The target is an HMA domain-containing protein from Parolsenella catena.

Target sequence: MPARDPLGRRGGDCAAGANDNIEKGCIMNYTIKTQGIMCGHCEAKVESALLAVAGVTDAEADHETNVVTVEAEGVEPEQLKAAIEGASDTYKVLEVAAQ

Starting binder sequence: SSNLSYLVNAIYNEMKKEVEKVLKEKGKISEKEAKKIMKDMVKIVRKQLSGLSEEDQKKVIKEAIDKFLDYVEEILAKN

Structure prediction before any mutation:
Amino acid sequence: MPARDPLGRRGGDCAAGANDNIEKGCIMNYTIKTQGIMCGHCEAKVESALLAVAGVTDAEADHETNVVTVEAEGVEPEQLKAAIEGASDTYKVLEVAAQ
Amino acid sequence: SSNLSYLVNAIYNEMKKEVEKVLKEKGKISEKEAKKIMKDMVKIVRKQLSGLSEEDQKKVIKEAIDKFLDYVEEILAKN
Repeated sequence: MPARDPLGRRGGDCAAGANDNIEKGCIMNYTIKTQGIMCGHCEAKVESALLAVAGVTDAEADHETNVVTVEAEGVEPEQLKAAIEGASDTYKVLEVAAQ
Repeated sequence: SSNLSYLVNAIYNEMKKEVEKVLKEKGKISEKEAKKIMKDMVKIVRKQLSGLSEEDQKKVIKEAIDKFLDYVEEILAKN
């Protein structure tokens, strides 16, 4: 019987010991190229819209590079795009790359 | 969405309480500190909202964040 490690996961199903790939419940990192993010307030707005998406555990937007990085589990790239573009009509997602 | 407003207000008020705590301790708060409070609270409440549909969770969290951002803007503008 594989040991269930309650300390390694907070109710996730990645504890099965074969979780070295992209699965539901595993944290994935995304790098998102955008345009229209102009200042620190815009960064906070984008970050909050992303954090509202279920499964997003962290988000950082950078108005100088217009690169947004996201940590998430069980999230599709389209959800991240919709969240960013939904925060303002001026924000545009150019590319979402999973790491 | 109208039935979710009490959850929105509860989450918003919890974030405000954390900001008020920092203001009492330090006399001011930075944008970075306010964002950290927001991010930490969202992580906590997402677990507590798991009984709601995914769409309702997103609505509640987004509305609470929007209210909080307005509050933070007011706080920062009053420097």

Every structure and outcome here is a computed prediction, with no measurement of binding behind it.

Round 1. The binder's I65, in helix 3, rests against S48 on a target helix. What does I65L do?

Result: The modelled interface improves greatly, and this design becomes the template, the best so far, on which the next mutations are made. L65 still meets S48, while binder K35 gains a salt bridge to target E43 and binder E54 reaches target A54. Leucine branches farther from the backbone than isoleucine, which may let the helices settle together better.

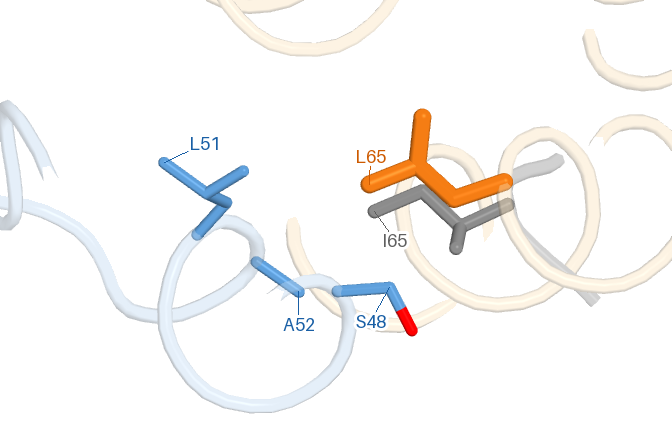
I65L near target S48, L51 and A52, with the old side chain gray, the new one orange and target residues blue. Dashes in these pictures mark polar contacts in a single prediction; the discussion ignores those that don't recur across predictions.

Round 2. One turn away, binder I61 lies against target A52. How does I61A fare?

Result: A large predicted loss. The binder can no longer be placed reliably on the target, suggesting that isoleucine's nonpolar bulk helps anchor it.

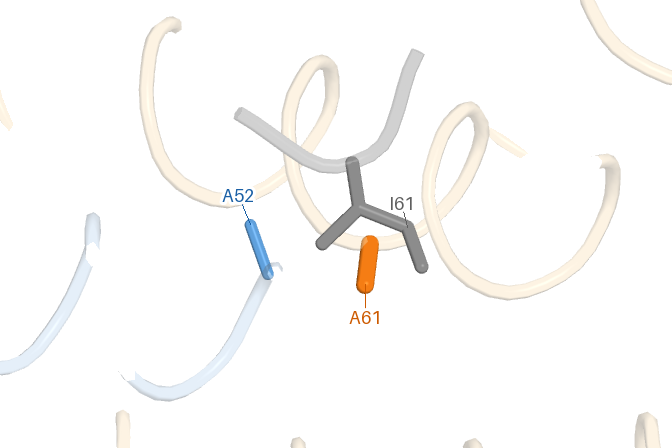
I61A beside target A52.

Round 3. Binder L65 contacts target S48. What happens with the larger, aromatic side chain of L65F?

Result: The modelled interface deteriorates. Phenylalanine keeps S48 and adds target L51, but its rigid ring probably fits this space less well. Extra contact need not mean a better design.

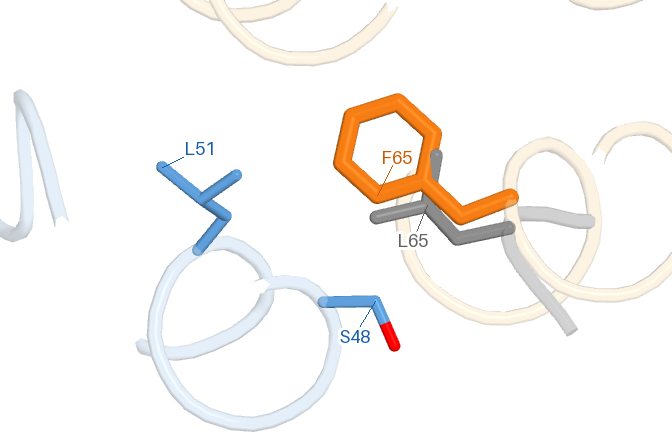
L65F with target S48 and L51.

Round 4. What if the same leucine over target S48 shrinks instead, through L65A?

Result: Again a predicted loss. Alanine only grazes S48 and likely leaves a gap, so leucine stays.

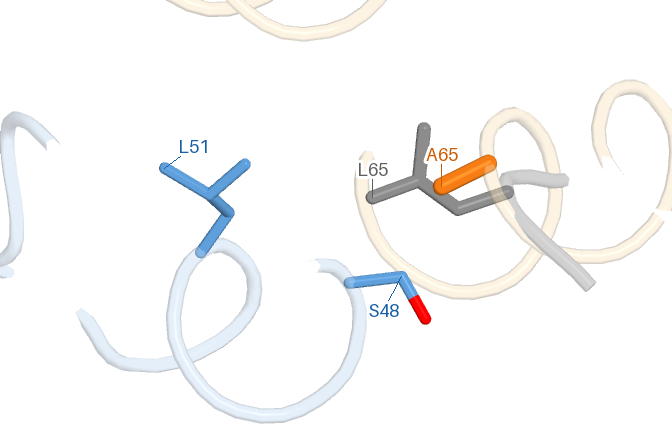
L65A with target S48 and L51.

Round 5. Binder L65 meets target S48, and binder D70 forms a salt bridge with target K45. What comes of L65I/D70E?

Result: The modelled interface deteriorates sharply. I65 touches S48 and L51, while E70 holds no lasting contact. Undoing round 1 could account for the drop, so the cost of the lost bridge is unknown.

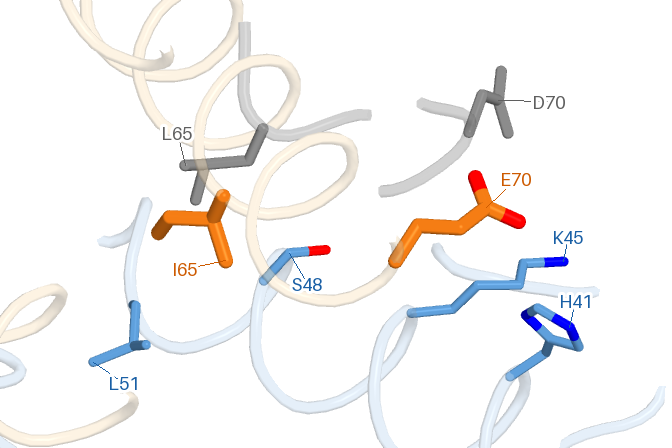
L65I/D70E with target H41, K45, S48 and L51.

Round 6. Farther along helix 3, binder L69 covers target A44 and K45. What is the effect of L69R?

Result: A predicted loss. Arginine keeps only A44. Binder K35 also loses target E43 and A44, and binder M38 loses target S48. A long, positive side chain beside K45 may unsettle the neighboring packing.

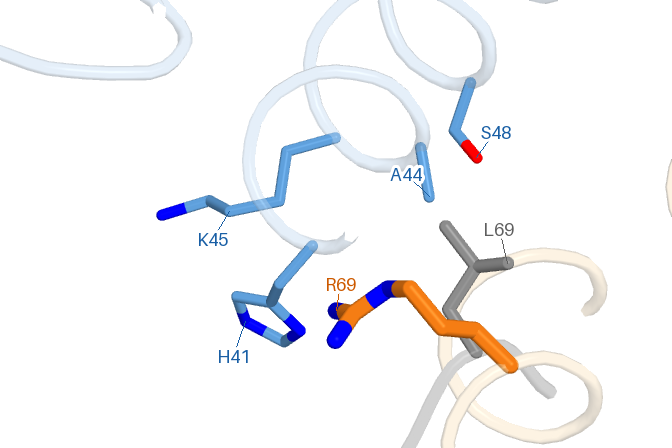
L69R with target H41, A44, K45 and S48.

Round 7. Binder D66 just brushes target K45 and S48. Does D66S make a difference?

Result: The prediction is essentially unchanged, and the template stays. Serine makes no persistent contact, so the aspartate seems to contribute little at this stage.

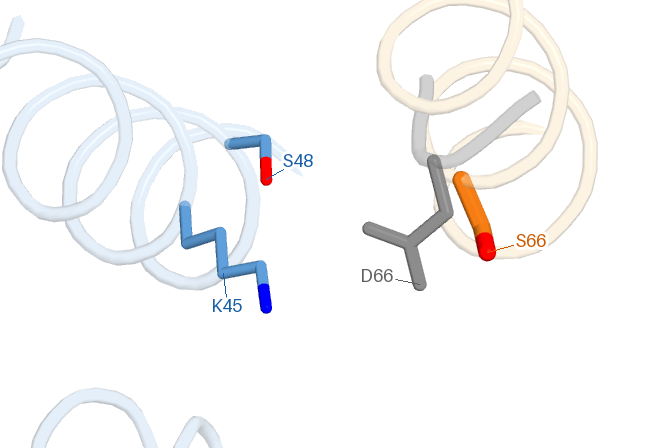
D66S near target K45 and S48.

Round 8. Binder M38, in helix 2, lies against target S48 and L51, and binder E54 touches the target's loop residue A54. How does M38Y/E54A turn out?

Result: A large predicted loss. Y38 hydrogen-bonds to target E47 and keeps L51, while the new alanine scarcely reaches the loop. Binder R46 gains a bond to the target's V56 backbone, but binder K35 loses target A44 and binder L69 loses target K45. The ring may push the helices out of place, though the two mutations cannot be judged separately.

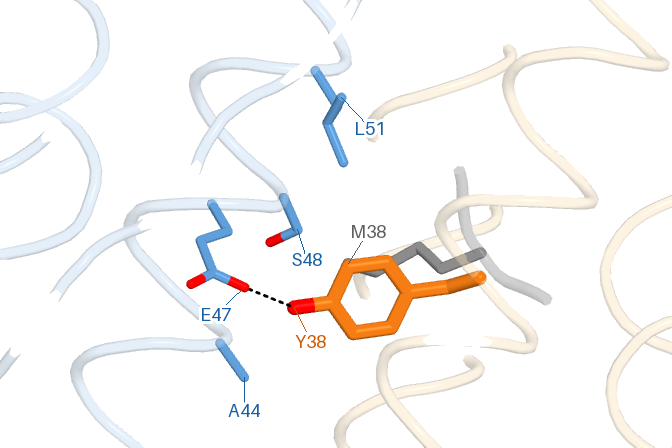
M38Y with target A44, E47, S48 and L51.

Round 9. Binder R46, in helix 2, hydrogen-bonds to the backbone of target L51, A52 and V53. What follows from R46M?

Result: The modelled interface deteriorates. Methionine merely rests on A52, and binder E54 loses target A54. New contacts from binder M38, K39 and L69 do not compensate. Backbone carbonyls exposed at a helix end welcome hydrogen-bond donors, which arginine offers and methionine lacks, and this likely explains the loss.

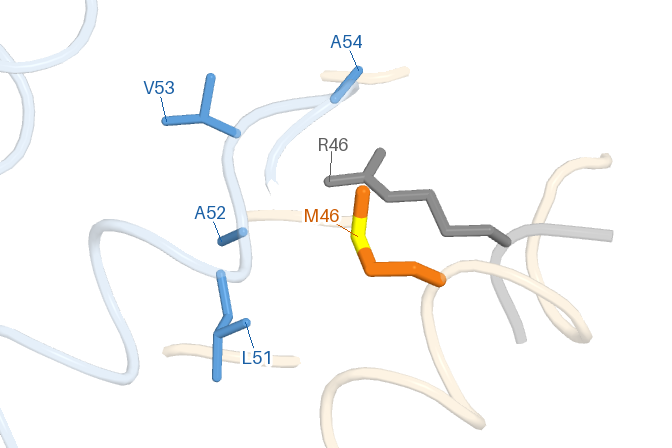
R46M with target L51, A52, V53 and A54.

Round 10. Binder L69 sits over target A44 and the positively charged K45. What does a negative charge, L69D, bring?

Result: A steep predicted loss. Aspartate touches K45 and hydrogen-bonds to target S48, but both it and binder K35 lose target A44. With either charge faring worse than leucine, this position appears to need nonpolar cover for A44 and the hydrocarbon stem of K45.

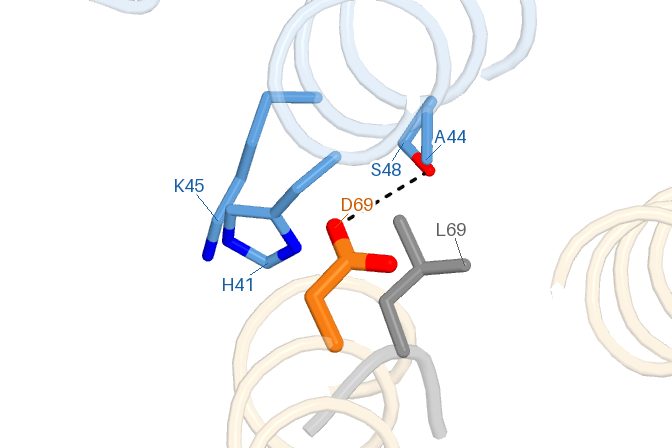
L69D with target H41, A44, K45 and S48.

Round 11. Binder K58, early in helix 3, leans on target A52. Where does K58S lead?

Result: A predicted gain, and K58S enters the template. Serine hydrogen-bonds to the A52 backbone, and binder M38 picks up target E47. A short hydroxyl side chain probably suits this helix end better than a long, flexible lysine.

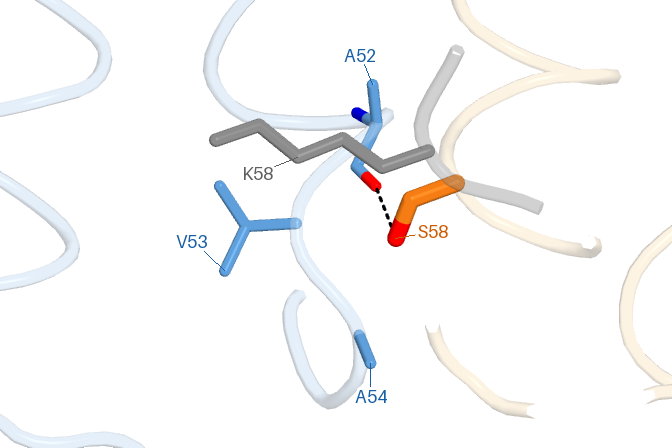
K58S with target A52, V53 and A54.

Round 12. In helix 2, binder E31 touches target G40, while binder E33 has no regular partner on the target. What about E31M/E33D?

Result: The modelled interface improves, and both mutations are carried forward. M31 lies against target A44, and D33 stays out of contact. Binder K35 fits closer to target E43, although binder M38 and K39 lose their links to target E47 and binder V42 leaves target L51. Trading a charge for a nonpolar group beside A44 plausibly helps, but neither mutation is tested alone.

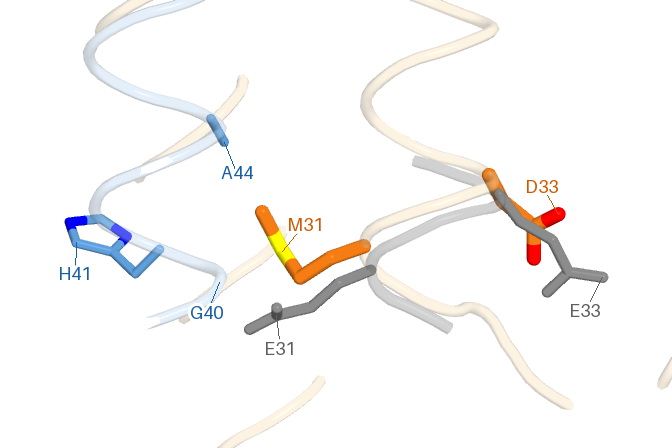
E31M/E33D with target G40, H41 and A44.

Round 13. Binder L23, in helix 1, does not engage the target. Does L23I matter?

Result: The modelled interface holds level, and the mutation is not kept. Isoleucine is similarly nonpolar and likewise makes no contact.

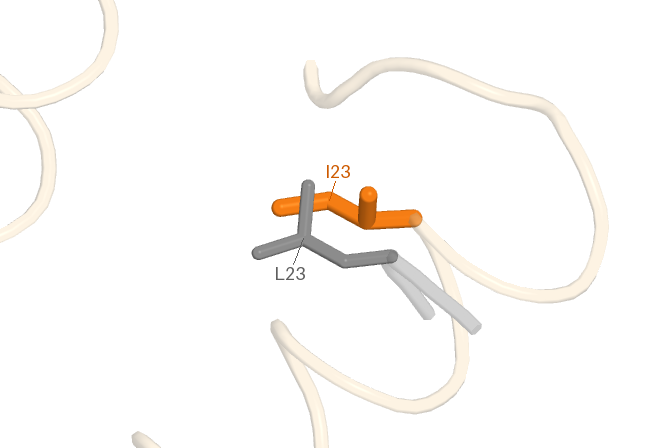
L23I, with no target residue close enough to draw.

Round 14. Binder K36 is in helix 2 but has no stable target contact. How does K36R compare?

Result: No real predicted change, so lysine remains. Arginine keeps the charge and finds no partner either. A new contact between binder K62 and target A52 brings no evident benefit.

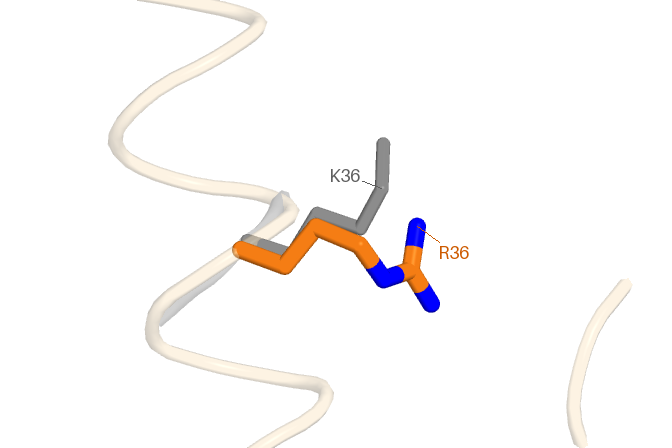
K36R, with no target residue near enough to show.

Round 15. Binder K35 lies along target E43, A44 and E47, forming salt bridges with the glutamates. What does K35E do here?

Result: A predicted loss. Glutamate still touches A44 and E47, but puts its negative charge near target E43, E47 and E60. Repulsion in place of attraction is the likely cause.

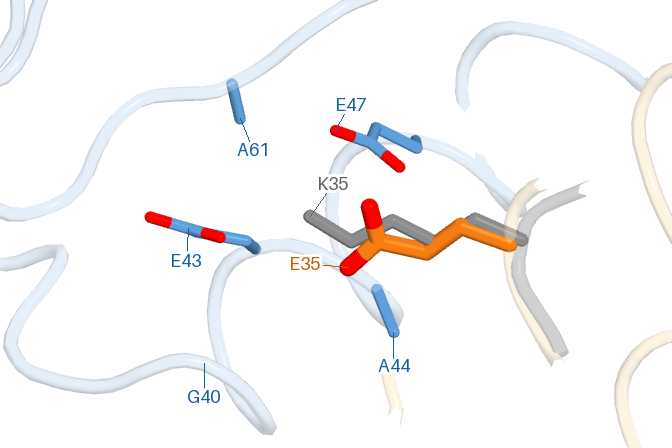
K35E with target G40, E43, A44, E47 and A61.

Round 16. Binder K16, in helix 1, makes no sustained contact with the target. What is the outcome of K16R?

Result: The prediction stays about the same, as does the template. Arginine preserves the charge and is equally uninvolved.

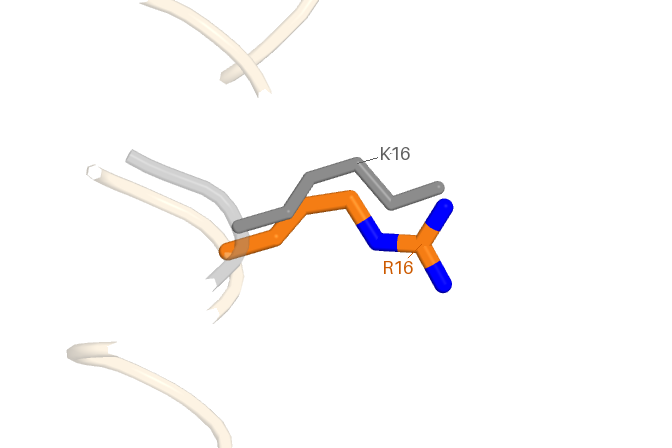
K16R, with no target residue within drawing range.

Round 17. Binder D56, in helix 3, also lacks a target partner. What if D56N removes its charge?

Result: Neither a predicted gain nor a loss, and aspartate is retained. Asparagine makes no contact, so this charge seems unimportant to the interface.

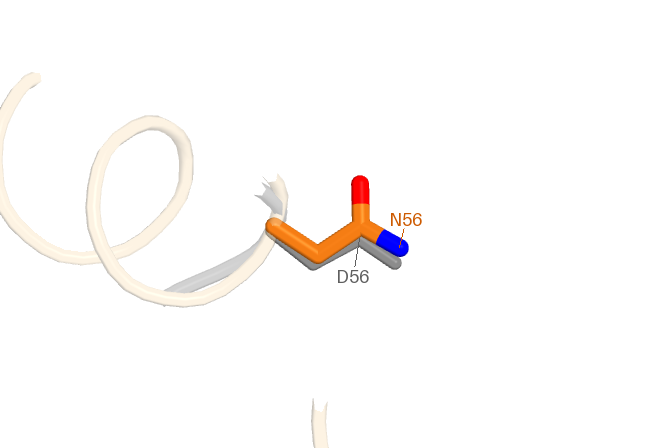
D56N, with no target residue nearby to show.

Round 18. Binder L7, I11 and M15, all in helix 1, do not engage the target, and binder K62, in helix 3, skims target A52. How does L7R/I11F/M15L/K62A fare?

Result: The modelled interface improves, and all four mutations join the template. The helix 1 residues remain out of contact, and A62 only skims A52, so the contacts do not explain the gain. The binder's own fold may benefit, but no single mutation can be credited.

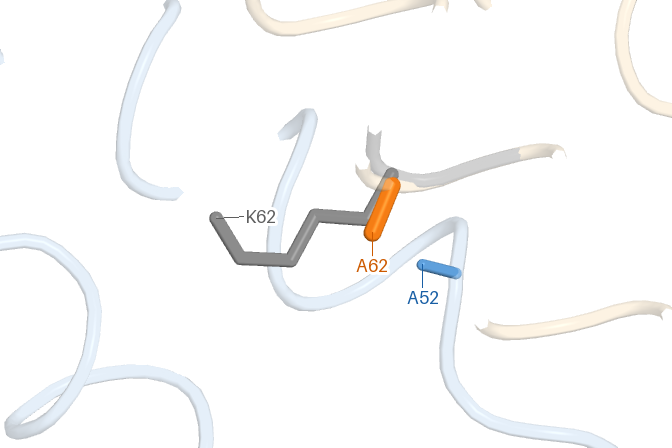
K62A beside target A52.

This last template is the best design overall, with a confidently modelled interface and a large predicted gain over the start. It carries L7R/I11F/M15L/E31M/E33D/K58S/K62A/I65L.

Final binder sequence: SSNLSYRVNAFYNELKKEVEKVLKEKGKISMKDAKKIMKDMVKIVRKQLSGLSEEDQSKVIAEALDKFLDYVEEILAKN

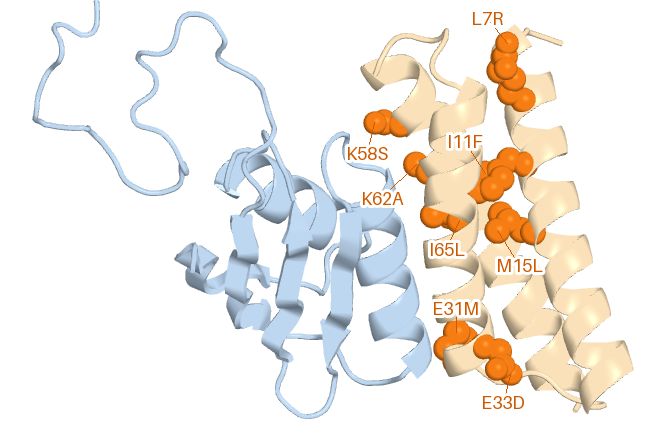
The final complex, with the target pale blue, the binder pale orange and the side chains that differ from the start as orange spheres.

For this target, the predictions favor well-fitted nonpolar side chains along its helix from A44 to A52: binder I61 against A52, L65 against S48, and L69 over A44 and K45. Binder M31 and M38 add cover around A44, though neither is tested alone.

Around that strip, the predictions favor matched polar groups. Binder position 35 needs a positive charge for target E43 and E47, while binder R46 and S58 supply hydrogen bonds to the target backbone around A52. The final model also pairs binder K39 with target D58 and E60, binder D66 with target K45, and binder E73 with target H41, but the value of these contacts is not established.

The predictions argue against alanine at binder position 61; alanine, isoleucine or phenylalanine at 65; either charge at 69; a negative charge at 35; and losing the hydrogen-bond donors at 46. Conservative single swaps away from the interface are expected to change little.